# Mutating a minibinder against a Salmonella deaminase

The target is the reactive intermediate/imine deaminase of Salmonella.

Target sequence: MNVIINSPDAPAAVGPYVQAVKANGFIFVSGCIPLEPETNTLCPGGIKEQTRRVMMNLQAVLNADGLKFSHIVKTTCFIRDMNEFPEFNEVYESFFNGQFPARSCIEVCRLPRDALVEIEAIVSQ

Starting binder sequence: GRRPGDRRYLVFVEFRNKKGRDRIAAYLIVRDENGEFKVLERNTLRANPEDRDMYYNALKDEVDEVIYASQDEVPIGAGLDKDAVLDFMRRR

Structure prediction before any mutation:
């Protein structure tokens, strides 16, 4: 039985997807982009500002099921410019308490809304 | 990076959004060497200490002072909340 997770504290799903699905002891979190939850508009600023917004959106989805960043087992990170990886990485790291998930990070040509970063996650408790 | 002579403030304002949910507006504000205030970043958080602490920690020593303000002191609305928080900082 798959359970839909829908947090009012994260940007609303505005397409043919849900924020996350819980199945077989895992939670699969849709890629978060740096949208302001109140307005569903792109957070202004560079890679650091947008990464902070993405991580806070991800946190909101996790909290809907009582979970924390330490429950993430895998992230997949999409960034627009690999030259910005150190700045992205600094912010990303700050949301983990020394306990890091598995990770892939790749450079992409374009993200929705011309975002600089998108992160999806697989979570287990 | 930070410039010498700048002072950075993180201002948290609790407010109720259009849907009736409690939120925190977080403003990262710099006061430059000339005394001018500018908003560097604005984010909306859940109204709880955990989110507030996590957001502060993510700034990695970029903050010199944390300020808690009420909605009466910083009128949050649909408009230009940035002007309200800057006016608040100037009045301090």
């Amino acid at each position: 039985m798959n359970v839909i997770i829908n947090s009012p504290d994260a940007p609303a799903a505005v397409g043919p997807y849900v924020q996350a699905v819980k199945a077989n002891g895992f939670i699969f979190v849709s890629g978060c982009i740096p949208l302001e939850p109140e307005t569903n508009t792109l957070c202004p600023g560079g890679i650091k500002e947008q990464t902070r917004r993405v991580m806070m959106n991800l946190q909101a989805v996790l909290n809907a099921d009582g979970l924390k960043f330490s429950h993430i087992v895998k992230t997949t990170c999409f960034i627009r410019d690999m030259n910005e990886f150190p700045e992205f990485n600094e912010v990303y790291e700050s949301f983990f308490n020394g306990q890091f998930p598995a990770r892939s990070c790749i450079e992409v040509c374009r993200l929705p809304r011309d975002a600089l970063v998108e992160i999806e996650a697989i979570v287990s408790q | 990076g930070r410039r010498p002579g700048d002072r950075r403030y993180l201002v948290f304002v609790e407010f109720r959004n259009k849907k009736g949910r409690d939120r925190i507006a977080a403003y990262l504000i710099v006061r430059d060497e000339n005394g001018e205030f500018k908003v560097l970043e604005r984010n909306t958080l859940r109204a709880n200490p955990e989110d507030r602490d996590m957001y502060y920690n993510a700034l990695k020593d970029e903050v010199d002072e944390v300020i808690y303000a009420s909605q009466d002191e910083v009128p949050i609305g649909a408009g230009l909340d940035k002007d309200a928080v800057l006016d608040f900082m100037r009045r301090r």

All structures and binding outcomes here come from predictions, not measurements.

## 1. Asn17 to Ser

Binder Asn17, on the first strand, hydrogen-bonds to target Glu38 and rests against it. Serine is computed to be strongly unfavorable, and the variant has no reliable placement on the target. The shorter side chain may fail to reach the glutamate. The starting sequence remains the working design.

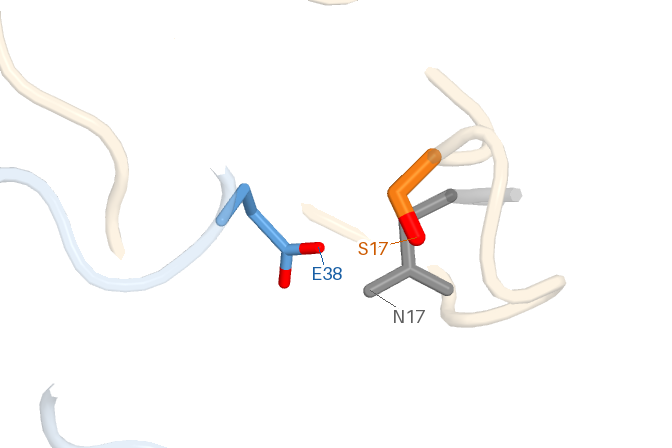
Asn17 to Ser near target Glu38, with the old side chain gray, the new one orange and target residues blue. In every panel, a dashed line is a polar contact in that particular model; the text follows the consensus of the predictions, so the two can differ.

## 2. Tyr55 to Arg

Tyr55, in the binder's first helix, only grazes target Arg52. The arginine variant is a much poorer predicted binder and is dropped. Its position is uncertain, but placing one positive charge beside another plausibly causes repulsion.

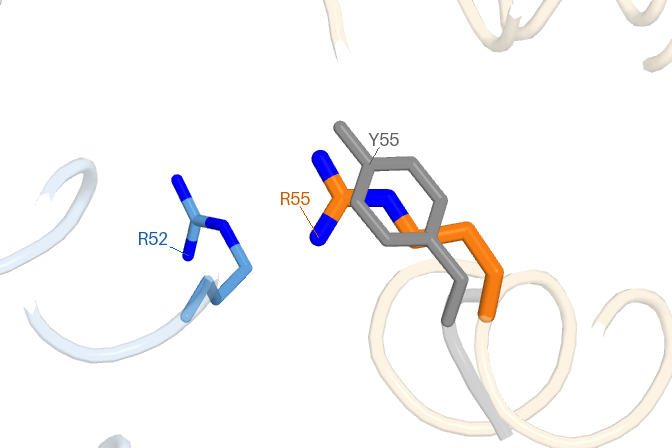
Tyr55 to Arg, overlaid on the earlier pose, with target Arg52.

## 3. Asn34 to Asp and Ala58 to Ile

Binder Asn34 lies in a loop without lasting target contact, while helical Ala58 nestles against target Arg52 and Phe95. Together the mutations are computed to be highly unfavorable, yielding no trustworthy complex, and neither is kept. Isoleucine may crowd a spot suited to alanine, though the two effects cannot be separated.

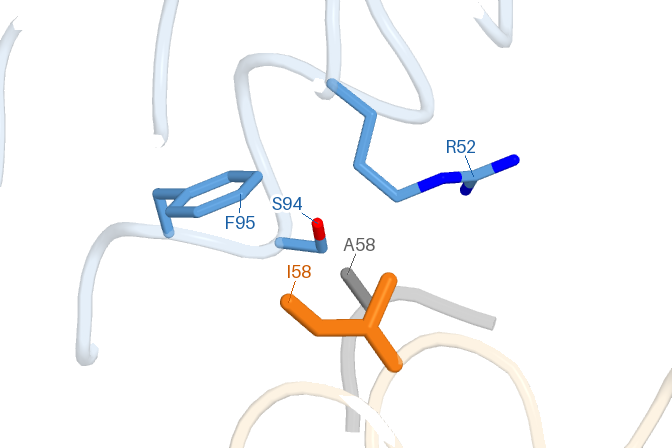
Ala58 to Ile with target Arg52, Ser94 and Phe95.

## 4. Asp51 to Trp

Asp51, early in the binder's first helix, leans on target Met56. Tryptophan makes a far poorer predicted binder, so aspartate stays. An aromatic ring can pair well with methionine, but no dependable arrangement emerges, and the contacts leave the loss unexplained.

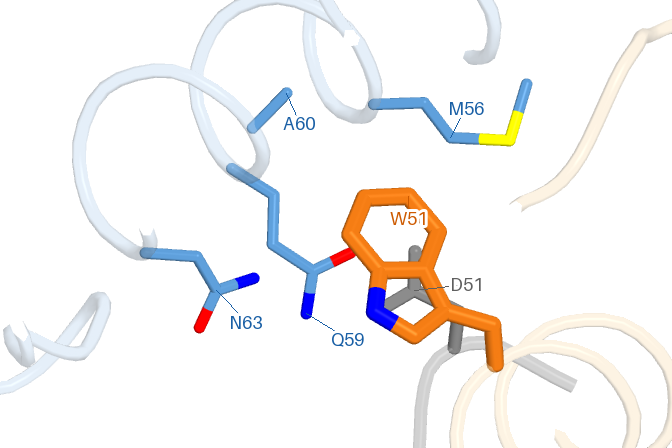
Asp51 to Trp with target Met56, Gln59, Ala60 and Asn63.

## 5. Leu59 to Met

Leu59, on the same binder helix, lies against target Arg52. Methionine is computed to be unfavorable, leaves the docking uncertain and is set aside. Branched leucine may offer the arginine's hydrocarbon stem a firmer surface than a flexible chain does.

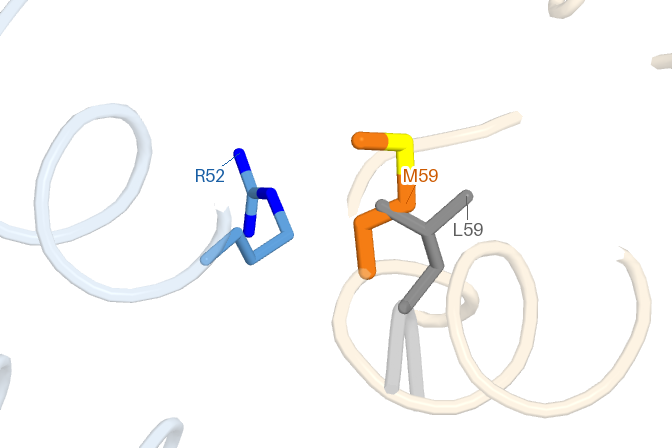
Leu59 to Met beside target Arg52.

## 6. Glu41 to Asp

On the binder's third strand, Glu41 forms a salt bridge with target Arg52 while touching the like-charged target Glu49. Aspartate gives a much poorer predicted binder with no settled pose, so Glu41 stays. The charge is the same, which suggests that the extra carbon is needed to reach Arg52.

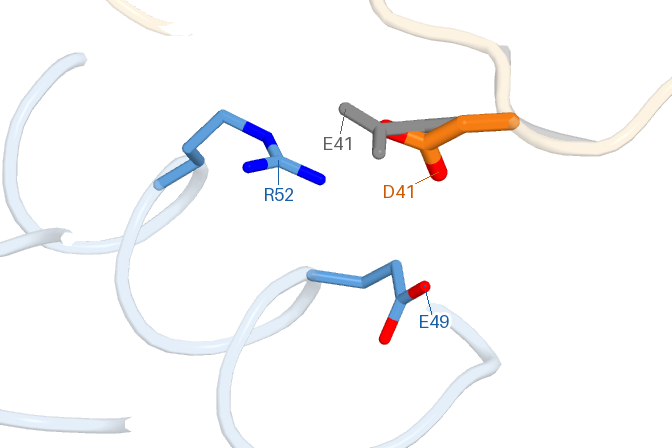
Glu41 to Asp, overlaid on the earlier pose, with target Glu49 and Arg52.

## 7. Arg21 to Glu

Arg21, on the binder's second strand, rests on target Pro8. The charge reversal is computed to be very unfavorable and is discarded. The variant cannot be placed reliably, perhaps because it loses the proline contact and brings negative charge toward a loop bearing target Asp9.

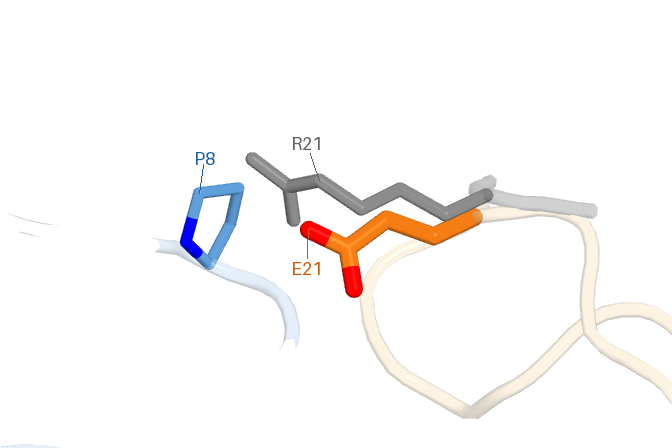
Arg21 to Glu, overlaid on the earlier pose, with target Pro8.

## 8. Glu62 to Gln

Glu62, in the binder's first helix, just brushes target Lys48. With glutamine the design is a far poorer predicted binder, its pose is doubtful, and the mutation is dropped. Glutamine keeps the shape but removes the charge, so attraction to the lysine may matter even with little direct contact.

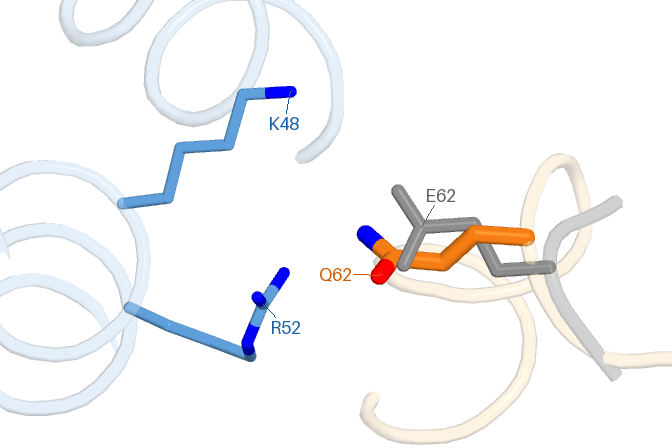
Glu62 to Gln with target Lys48 and Arg52.

## 9. Glu50 to Tyr

Binder Glu50, near the start of that helix, makes only glancing contact with target Gln59. Tyrosine is computed to be unfavorable and is not kept. No convincing complex forms, possibly because a carboxylate better suits a polar edge that includes target Lys68.

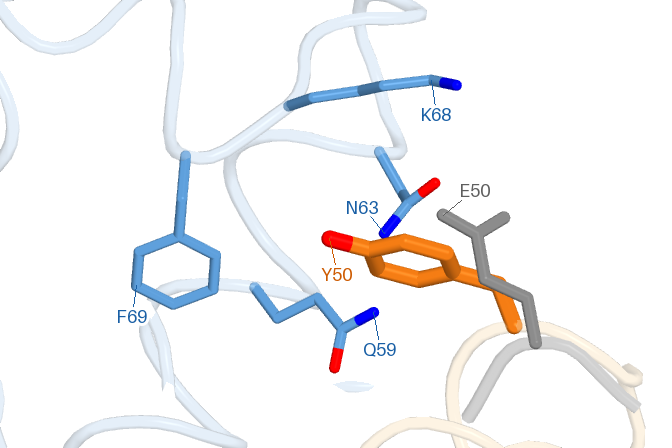
Glu50 to Tyr, overlaid on the earlier pose, with target Gln59, Asn63, Lys68 and Phe69.

## 10. Asp51 to Met

Binder Asp51, against target Met56, now takes a flexible, nonpolar side chain. This variant is a much poorer predicted binder and is also discarded. With no credible pose to inspect, the cause is unclear, but a hydrophobic neighbor for Met56 is apparently not enough.

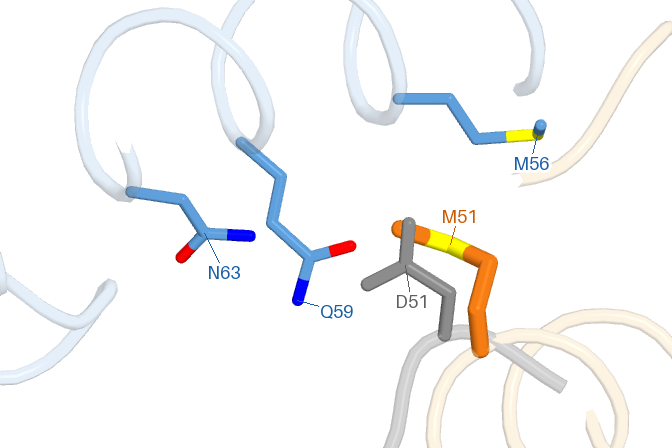
Asp51 to Met with target Met56, Gln59 and Asn63.

## 11. Asn43 to Thr and Gly79 to Asp

Asn43, on the binder's third strand, hydrogen-bonds to target Arg53, while binder Gly79 sits in a loop with no consistent target contact. The pair is computed to be favorable, and this variant becomes the working design.

Thr43 keeps the Arg53 bond and adds one to target Glu36, while Asp79 still makes no lasting contact. Elsewhere, binder Tyr55 settles against target Arg52, and binder Asn57 hydrogen-bonds to the backbone of target Ser94. Threonine suits strands and its hydroxyl can both donate and accept hydrogen bonds, but neither mutation is tested alone, so the credit belongs to the pair.

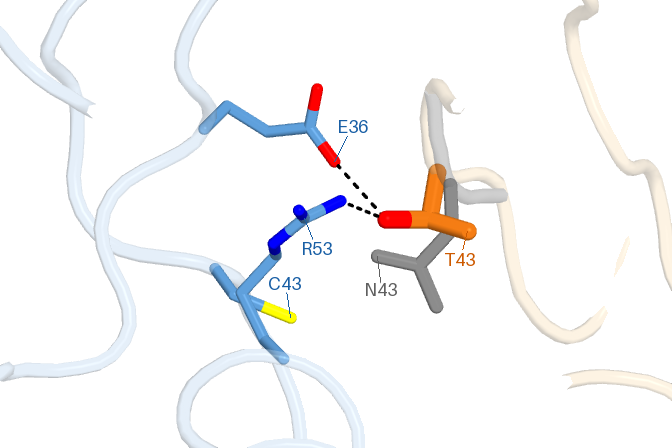
Asn43 to Thr with target Glu36, Cys43 and Arg53.

## 12. Glu41 to Asp

In the updated working design, binder Glu41 still pairs with target Arg52 beside target Glu49. Shortening it is again computed to be strongly unfavorable, and glutamate is retained. The pose is once more unreliable, reinforcing the inference that this salt bridge depends on reach.

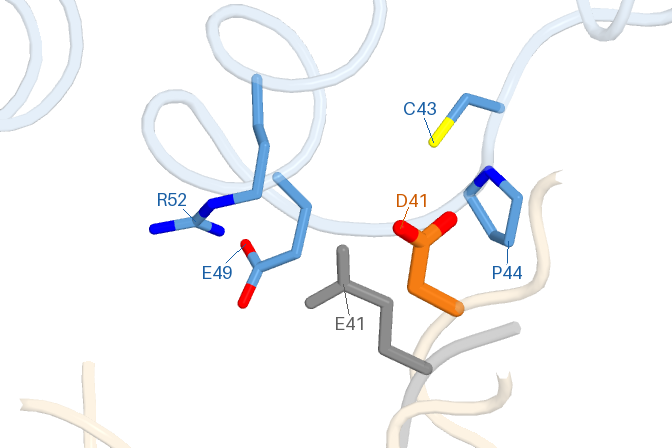
Glu41 to Asp with target Cys43, Pro44, Glu49 and Arg52.

## 13. Arg46 to Lys

Arg46, on the binder's third strand, touches target Asp9 and Asn63 and hydrogen-bonds to the latter. Lysine yields a better predicted binder and joins the working design. Lys46 lies less snugly against Asn63 but preserves the hydrogen bond, and it forms a salt bridge with Asp9. Its compact charged tip probably fits between these partners more readily than arginine's broad one.

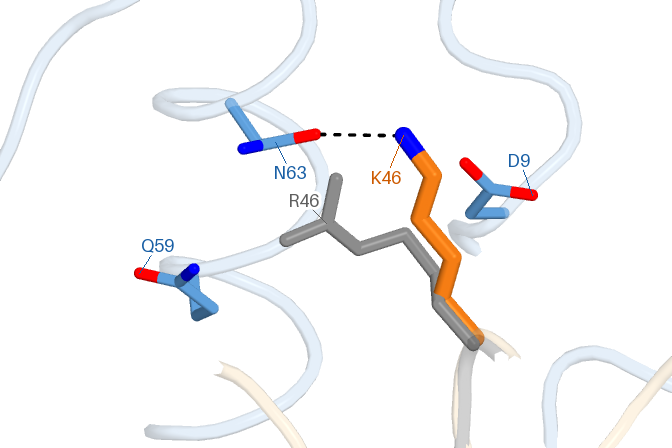
Arg46 to Lys with target Asp9, Gln59 and Asn63.

## 14. Asp51 to Glu

Binder Asp51 now hydrogen-bonds to target Gln59 as well as touching Met56. Glutamate is computed to be highly unfavorable, so it is not adopted. The variant has no well-defined placement; the longer side chain may carry its carboxylate out of position for Gln59.

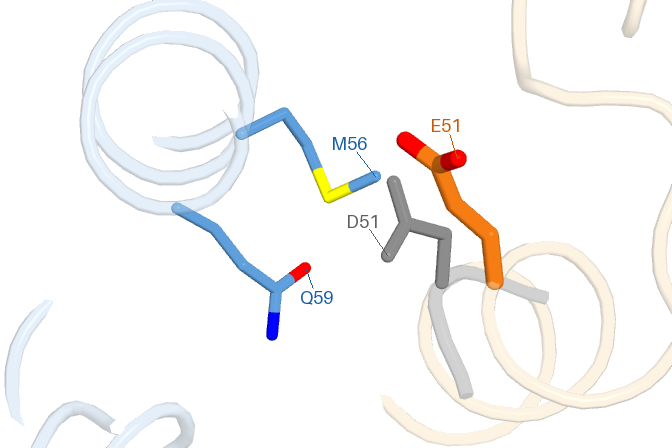
Asp51 to Glu with target Met56 and Gln59.

## 15. Asp51 to Phe

The same binder aspartate, contacting target Met56 and Gln59, is exchanged for an aromatic ring. The mutation is computed to be roughly neutral, and the working design keeps Asp51.

Phe51 spreads across target Met56, Gln59, Ala60 and Asn63, but the hydrogen bond disappears and binder Met54 loses contact with Met56. These gains and losses may cancel. Size alone cannot explain this position, although tryptophan and methionine were tried in an earlier design.

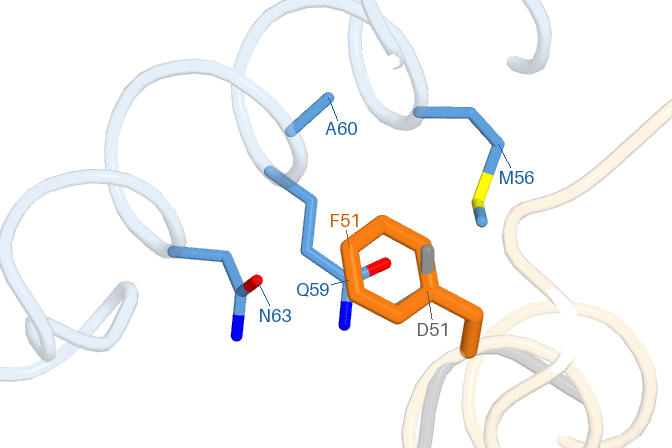
Asp51 to Phe with target Met56, Gln59, Ala60 and Asn63.

## 16. Met54 to Leu

Met54, in the binder's first helix, lies against target Met56, Gln59, Phe69 and Phe95. The leucine variant is a better predicted binder and becomes the working design. Leu54 gives up Phe69 but keeps the other contacts, and binder Glu50 gains a hydrogen bond to target Gln59. Less flexible and well suited to helices, leucine may seat more cleanly on this largely nonpolar patch.

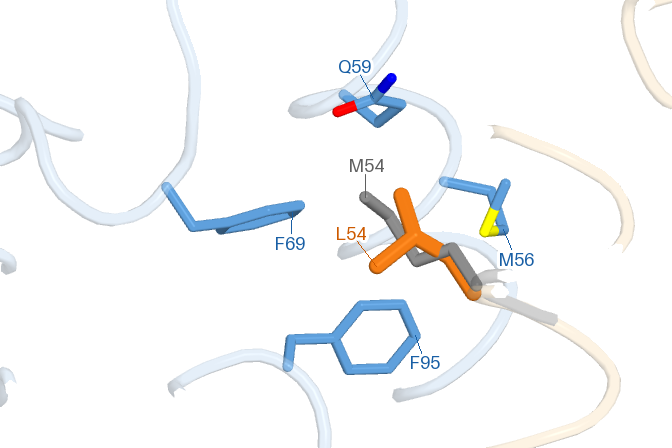
Met54 to Leu with target Met56, Gln59, Phe69 and Phe95.

## The resulting design

The best design carries Asn43 to Thr, Arg46 to Lys, Met54 to Leu and Gly79 to Asp. It is a far better predicted binder than the start, with a confidently modelled interface.

Final sequence: GRRPGDRRYLVFVEFRNKKGRDRIAAYLIVRDENGEFKVLERTTLKANPEDRDLYYNALKDEVDEVIYASQDEVPIGADLDKDAVLDFMRRR

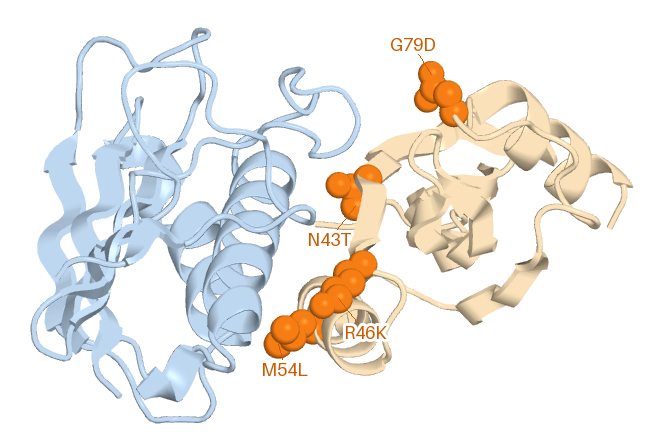
The final complex, with the target pale blue, the binder pale orange and side chains that differ from the start as orange spheres.

## What this target wants from a binder

The predictions favor polar side chains of the right length on the binder's strands. Asn17 and Arg23 engage target Glu38, with Arg23 also pairing with target Asp9 and Arg21 covering target Pro8. Binder Glu41 reaches target Arg52, Thr43 and Thr44 bond to target Glu36 and Arg53, and Lys46 links target Asp9 and Asn63.

At the center, they favor modest nonpolar side chains: binder Leu45 and Leu54 on target Met56, Leu54 and Ala58 on target Phe95, and Ala58 and Leu59, with aromatic Tyr55, around target Arg52. Polar residues line the edges, where binder Glu50 and Glu62 form salt bridges with target Lys68 and Lys48, Asp51 bonds to target Gln59, and Asn57 to the target Ser94 backbone.

The predictions disfavor shortening binder residues 17 or 41, reversing the charge at 21, removing it at 50 or 62, and placing arginine at 55 or methionine at 59. Isoleucine at 58 is suspect but untested alone. At 51, only phenylalanine matches aspartate among the replacements tried, and its broader contact brings no predicted gain.